# Mutating a minibinder against RimI

The target is the ribosomal protein S18 acetylase RimI from Microbacterium.

Target sequence: MSPVLVRAATPDDSRCIANVHVISWRESHAGHVPDALSDLLDVELAASRWAARLRGETPPDAERLGDAWVALRANRIVGFSSAGPARDADLAGKVSELYALYVIAAHHGTGVGAALLDAALGSGAASLWVLADNPRARAFYGKHGFVPDGVTRRDDRWGGPLHEVRLRREDRPRRGQTSPCR

Starting binder: MDFEKFRKYLKQLTPEKAVDVARNILEEFGMPNEESLEEFFEVLLEYLEEQGADLSEYEELYERFVQ

Predicted structure:
């Protein structure tokens, strides 16, 4: 099995990241959002935003650039992650937030997600939001110390009801962390 | 983005959901350039005005992204 290489994303990665982003977003939201909404989203929409972000350009939104990481296997980008300061008001200035972690389905369960999570967050305290009805993602984060903190949200912002759960992880001892490998 | 599809999709939503969906599209994916961003907001505004909706949330979103 080819080893997983994780490195900081560069602007040349933008189209590959966008491809992973759109495909994985559609997969995780299948059955939860209308097809009409899913059809509006395409790789070219995401690629331009990723390219601007990775060049250090301020996007039109006020969101500041978080660090982004790519996972490669056999010189192909198979996943990415992104993290920065927590954006929820009750957590602002207190912890990091995992903004995104996506791995193409063929590489689920192969250590790619764990490597991306470690690159994005290290051992630090962090938060994230996950669809309540995504047992694979919830199980993955649970294995990495994330537990529900009791905060949930429901909204119809994607044209249908979405239920999300906030998960939290406390600081972990750095000395207990070993290089994952196989 | 295909703005004709976007216009058609907005008509399936309440004004409140339309603003929420627009916010999520911009936050998750963005627009490729300033011209597309302006058209995105024009299409959204057109829909909200057709519905007689309150524009306060629209104005907050516009200020956040267009500055």
């Amino acid at each position: 099995m080819s080893p997983v290489l994780v490195r900081a994303a560069t602007p040349d990665d933008s189209r590959c990241i966008a491809n992973v982003h759109v495909i994985s977003w559609r997969e995780s939201h299948a059955g939860h959002v209308p097809d009409a909404l899913s059809d509006l989203l395409d790789v070219e929409l995401a690629a331009s935003r990723w390219a601007a972000r990775l060049r250090g350009e301020t996007p039109p939104d006020a969101e500041r650039l978080g660090d982004a990481w790519v996972a490669l296997r056999a010189n192909r980008i198979v996943g990415f992650s992104s993290a920065g300061p927590a954006r929820d008001a009750d957590l602002a200035g207190k912890v990091s937030e995992l903004y995104a972690l996506y791995v193409i389905a063929a590489h689920h369960g192969t250590g790619v997600g764990a490597a991306l999570l470690d690159a994005a967050l290290g051992s630090g305290a962090a938060s994230l939001w996950v669809l309540a009805d995504n047992p694979r993602a919830r199980a993955f984060y649970g294995k990495h110390g994330f537990v529900p903190d009791g905060v949930t949200r429901r909204d119809d912002r994607w044209g249908g009801p979405l239920h999300e759960v906030r998960l939290r992880r406390e600081d972990r001892p750095r000395r207990g962390q070993t290089s994952p490998c196989r | 983005m295909d703005f004709e599809k976007f216009r058609k999709y907005l008509k399936q939503l309440t004004p409140e959901k339309a603003v929420d969906v627009a916010r999520n599209i911009l936050e998750e994916f963005g627009m490729p350039n300033e011209e597309s961003l302006e058209e995105f907001f024009e299409v959204l505004l057109e829909y909200l005005e057709e519905q007689g909706a309150d524009l306060s949330e629209y104005e907050e979103l516009y200020e956040r992204f267009v500055q």

Every structure and every effect on binding described here comes from computation rather than experiment.

## D2E + F29L

What happens when the binder's N-terminal D2 lengthens and F29, in helix 2, becomes leucine? The variant ranks lower than the template, here the starting design. D2 only grazes target L40, but F29 nestles among target H21, W25, L41, L45 and A46. Leucine may fill that largely hydrophobic pocket poorly, though the variant cannot be placed reliably enough to tell.

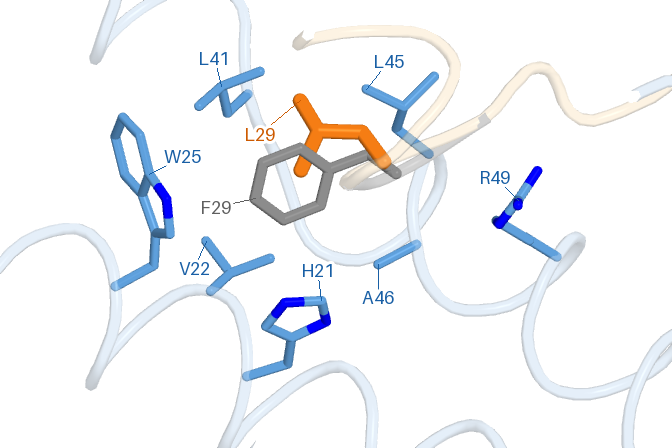
F29L, laid onto the earlier pose near target H21, W25 and L45, with the old side chain gray, the new one orange and target residues blue. The close-ups each come from a single predicted structure, whose polar contacts are dashed; the description keeps to bonds found in a majority of the models.

## K5P + F65K

How does the binder take a proline in helix 1 and a lysine in helix 4? Computed binding is about level, so the template stays. K5 only brushes target L40, whereas P5 rests against D39 and L40. K65 loses the contact F65 has with target D61. Binder E28 gains a salt bridge to target R157, while binder L26 loses its backbone hydrogen bond to target R49, so gains and losses may cancel.

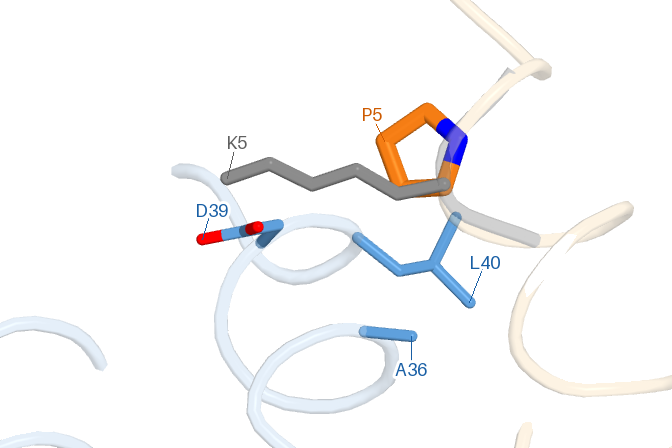
K5P near target A36, D39 and L40, with the old binder laid onto the new pose.

## D2E + G30E

Do two loop glutamates suit the binder? The modelled interaction gets weaker. D2 and G30 lie at the fringe, G30 just reaching target L45 and R49. Glycine may allow a turn after helix 2 that glutamate strains, but with no dependable pose, neither mutation can be singled out.

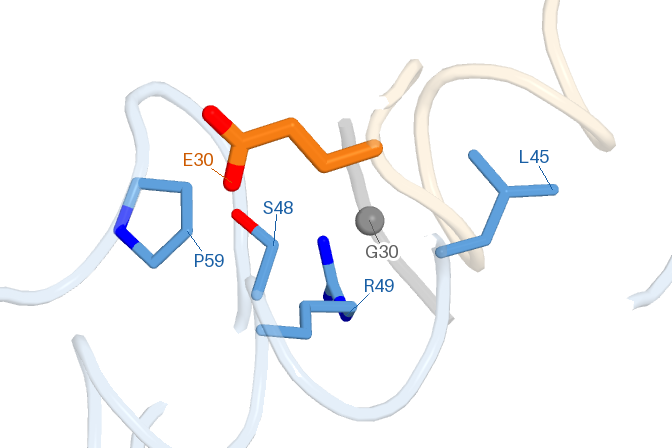
G30E near target L45, S48 and R49.

## L26F + E28K

What about a bulkier residue and a charge reversal in helix 2? This variant is inferior by the score, and its placement is uncertain. In the template, L26 hydrogen-bonds to target R49 through its backbone, while E28 hydrogen-bonds to target H21 and touches W158. Lysine cannot accept a hydrogen bond as glutamate does, and the target's nearby arginines may repel it.

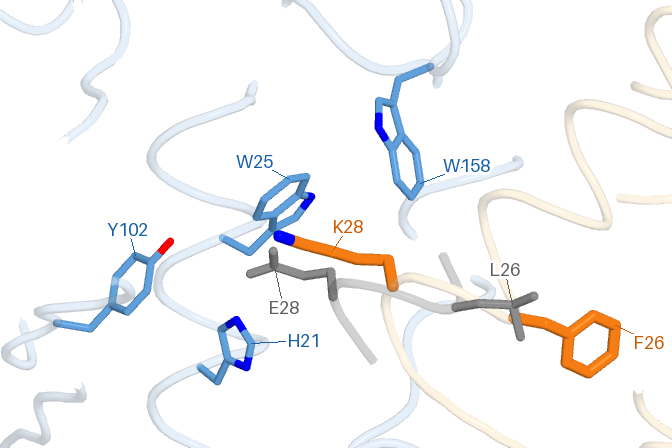
E28K and L26F, with target H21, W25, Y102 and W158.

## K17Y + F29Y

Do two tyrosines in helix 2 make a difference? The ranking hardly moves, and the template is kept. Y17 reaches target G159, where K17 has no lasting contact. Y29 keeps target L41, L45 and A46 but trades H21 and W25 for R49 and W158, and binder E28 loses its hydrogen bond to target H21. The pocket seems to accept another aromatic ring, with some rearrangement.

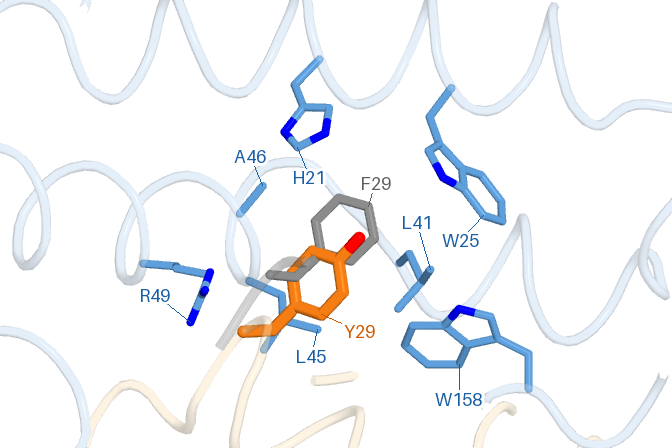
F29Y among target L41, L45, R49 and W158.

## F29I + L37Y

Can isoleucine stand in for F29, alongside a tyrosine in helix 3? Computed binding goes down, and no trustworthy pose emerges. Binder L37 has no stable target contact to lose, although tyrosine there could disturb the fold. Branched isoleucine may be a poor replacement for the flat ring in the pocket.

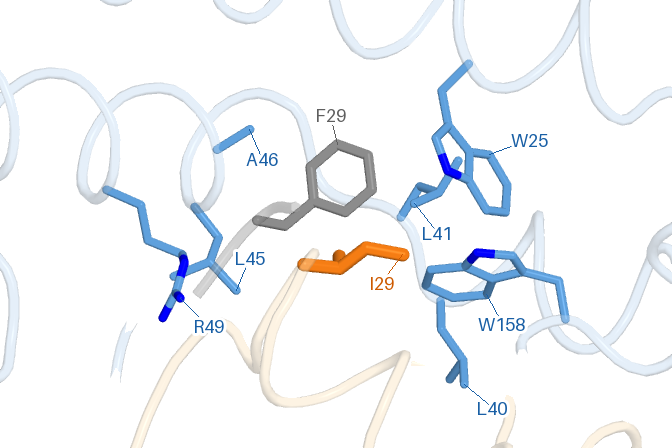
F29I near target W25, L41 and L45.

## I25Y + G30Y

Is there room for tyrosines in helix 2 and the following loop? The variant ranks lower. In the template, I25 leans against target L37, and G30 skims target L45 and R49. Large rings could crowd either spot, though the model is too uncertain to show it.

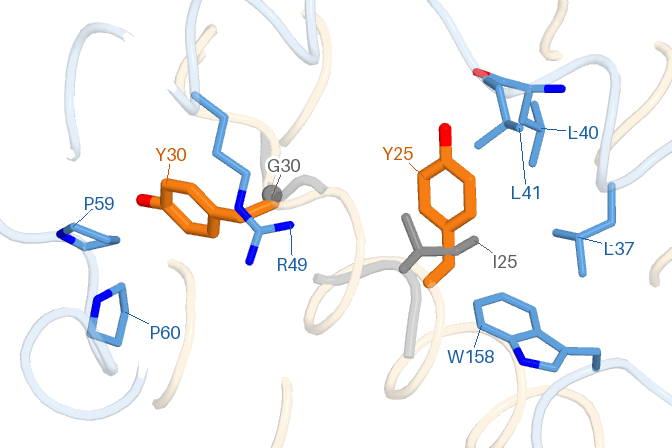
I25Y and G30Y, with target L37, L41, R49 and W158.

## F29A + R64Q

What if F29 shrinks to alanine and binder R64, in helix 4, loses its charge? The modelled interaction weakens, leaving no reliable pose. Binder R64 only skirts target P60 and D61, so the likelier cause is the loss of the ring: a methyl group would leave the pocket mostly empty.

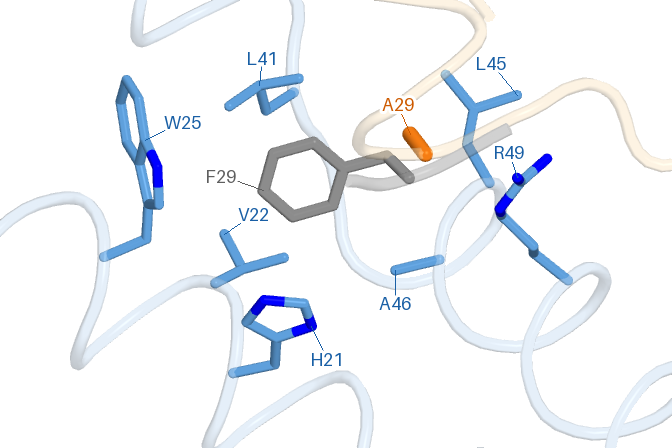
F29A near target H21, W25, L41 and L45.

## Y9W + D20Y

How do larger aromatics fare in helices 1 and 2? They score about the same, and the template stands. Y9 covers target P34, A36, L37 and L40, and W9 keeps all but A36. D20 scarcely reaches target R157, whereas Y20 hydrogen-bonds to target H29 and touches W158 and L162. The binder shifts, and its N24 leaves target R157 and W158, perhaps offsetting the gains.

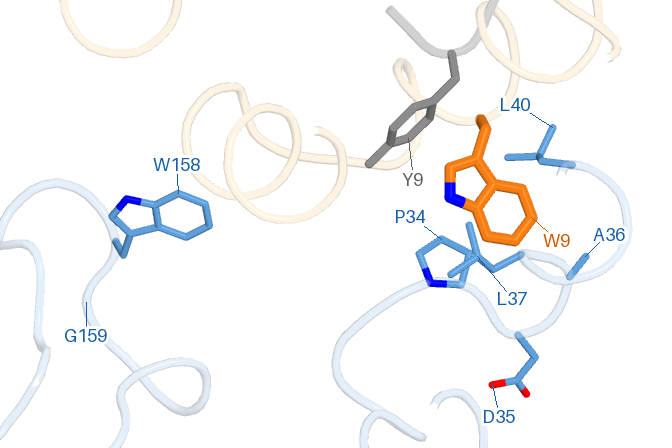
Y9W near target P34, A36, L37 and L40.

## Y9R + I25L

And an arginine in helix 1, paired with leucine in helix 2? By the score, this is inferior. Both template residues touch target L37, and arginine would bring a charge to the nonpolar patch under Y9. That mismatch is plausible, but the variant has no convincing pose and I25L may contribute.

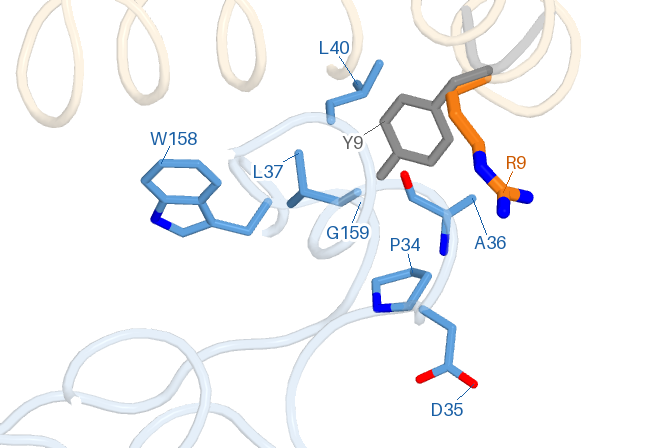
Y9R, laid onto the earlier pose near target P34, L37 and L40.

## N24G + E27D

What comes of trimming two side chains in helix 2? Computed binding goes up sharply, and this variant becomes the template. N24 lies against target R157 and W158, which G24 only brushes. E27 just grazes target R49, whereas D27 forms a backbone hydrogen bond with it and a salt bridge with R157, despite sitting near the like-charged target D61. Binder V21 also gains contact with target L37. Removing bulk may let the helix settle better, though the two mutations share the credit.

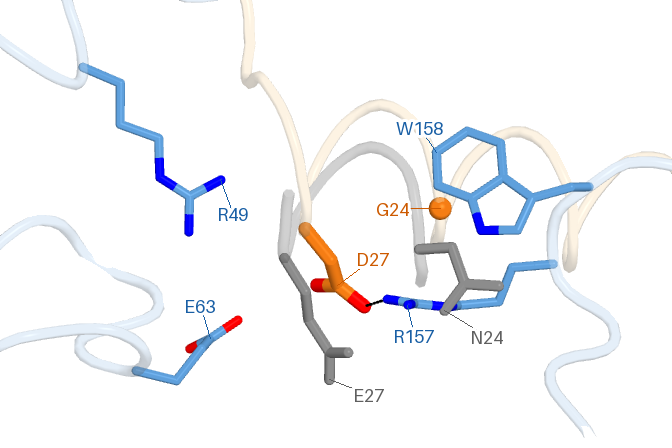
E27D and N24G near target R49, R157 and W158.

## Y9F + E28Y

Does it pay to drop a hydroxyl in helix 1 and add a ring in helix 2? The variant ranks below the new template. F9 keeps the contacts of Y9 and adds target P34. Y28 retains the hydrogen bond to target H21 and adds one to Y102. However, binder F29 loses target H21, and binder V21 swaps target L37 for W158. The new ring may displace its neighbours, and it also removes a negative charge near the target's arginines.

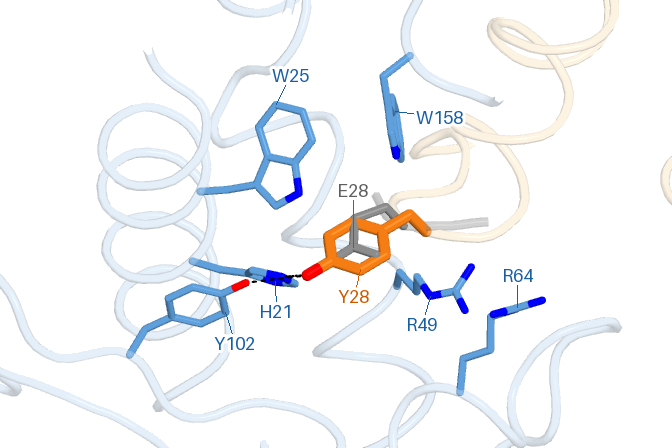
E28Y near target H21, W25, Y102 and W158.

## F29L + F65G

How does leucine at 29 do on this template, with a glycine in helix 4? The modelled interaction gets much weaker. L29 holds target L41, L45 and A46 and gains a backbone hydrogen bond to R49, but loses the H21, V22 and W25 contacts of F29. This suggests that the ring is needed to span the pocket. F65 has only glancing contact with target P60 and D61, and G65 with P60 alone, though glycine could also destabilize the helix.

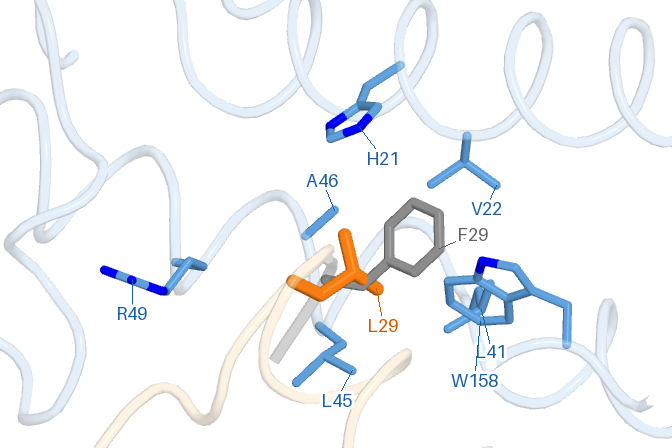
F29L near target H21, V22, L41 and L45.

## Y9F + V21I

What if Y9F comes with a slightly larger residue in helix 2? Computed binding goes down. F9 again adds target P34, and I21 reaches target W158 and G159 while keeping the L37 contact of V21. Yet binder D27 loses its salt bridge to target R157, which may outweigh the extra packing. Y9F is never tested alone, so its share is unclear.

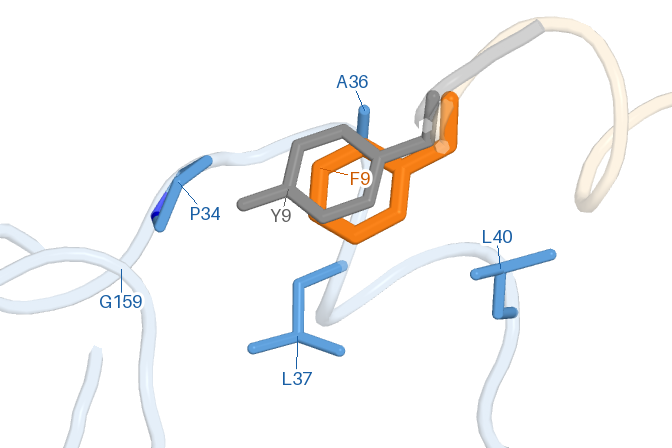
Y9F near target P34, A36, L37 and L40.

## Y9L + D27E

Does leucine at 9 matter when 27 reverts to glutamate? The two rank about evenly, variant and template, so the template remains. L9 keeps target A36 and L37 but loses L40. Like D27, E27 bonds to target R49 and R157, and it avoids the close approach to D61. Either acid seems workable here, which hints that G24 matters in the earlier gain.

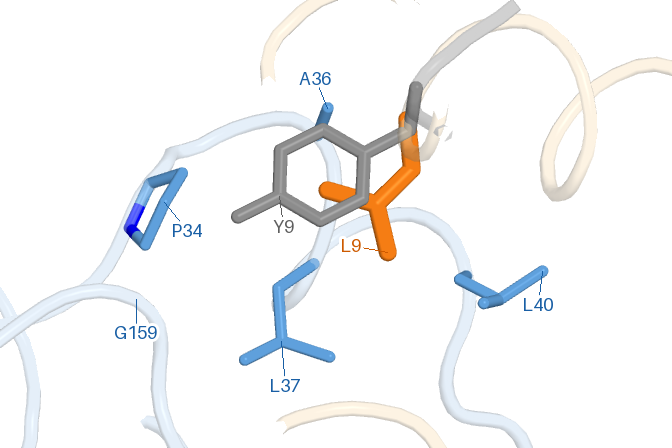
Y9L near target A36, L37 and L40.

## R23D + R64E

What follows when binder arginines in helices 2 and 4 turn acidic? The variant ranks higher and is carried forward. R23 only grazes target R157, whereas D23 lies against it and forms a salt bridge. Binder R64 sits loosely by target P60 and D61, while E64 pairs with the target's own R64. Binder D20 and I25 also gain contacts with target R157 and W158, respectively. Better charge matching probably explains the gain, though neither mutation is isolated.

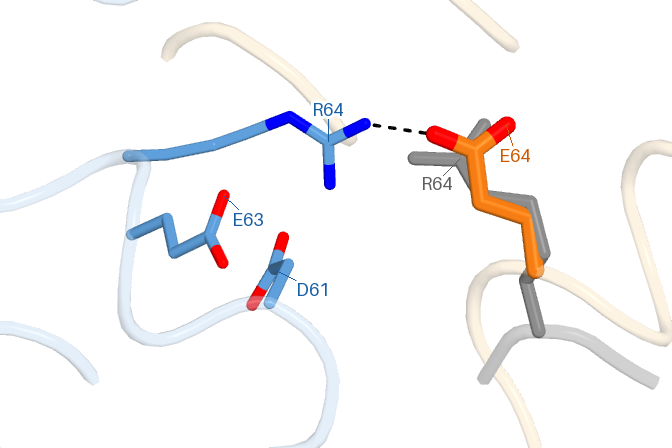
Binder R64E near target D61, E63 and R64.

## What RimI asks of a binder

The best design carries R23D + N24G + E27D + R64E. It ranks far higher than the start, and its interface is predicted with confidence.

Final binder: MDFEKFRKYLKQLTPEKAVDVADGILDEFGMPNEESLEEFFEVLLEYLEEQGADLSEYEELYEEFVQ

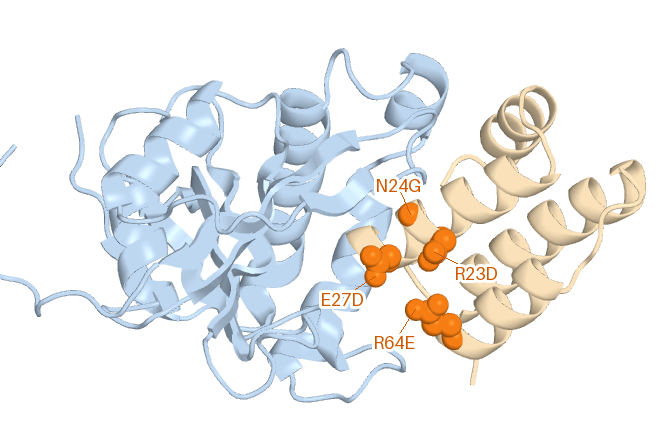
The final complex, with the target pale blue, the binder pale orange and side chains that differ from the start as orange spheres.

The predictions favor an aromatic ring at binder position 29, in the pocket around target W25, L41 and L45. Beside it, E28 hydrogen-bonds to target H21. Binder F6, Y9, V21 and I25 provide hydrophobic cover for target L37 and L40, and position 9 appears to tolerate tryptophan or leucine. The predictions also favor acids at binder positions 23, 27 and 64, facing target R157 and R64, together with a small residue at 24.

They argue against aliphatic residues at binder position 29, arginine at 9, lysine or tyrosine at 28, and replacing G30 with glutamate or tyrosine, although each of these is tested only alongside another mutation. Extra contacts alone do not ensure stronger predicted binding, especially when they come at the expense of the pocket or a salt bridge.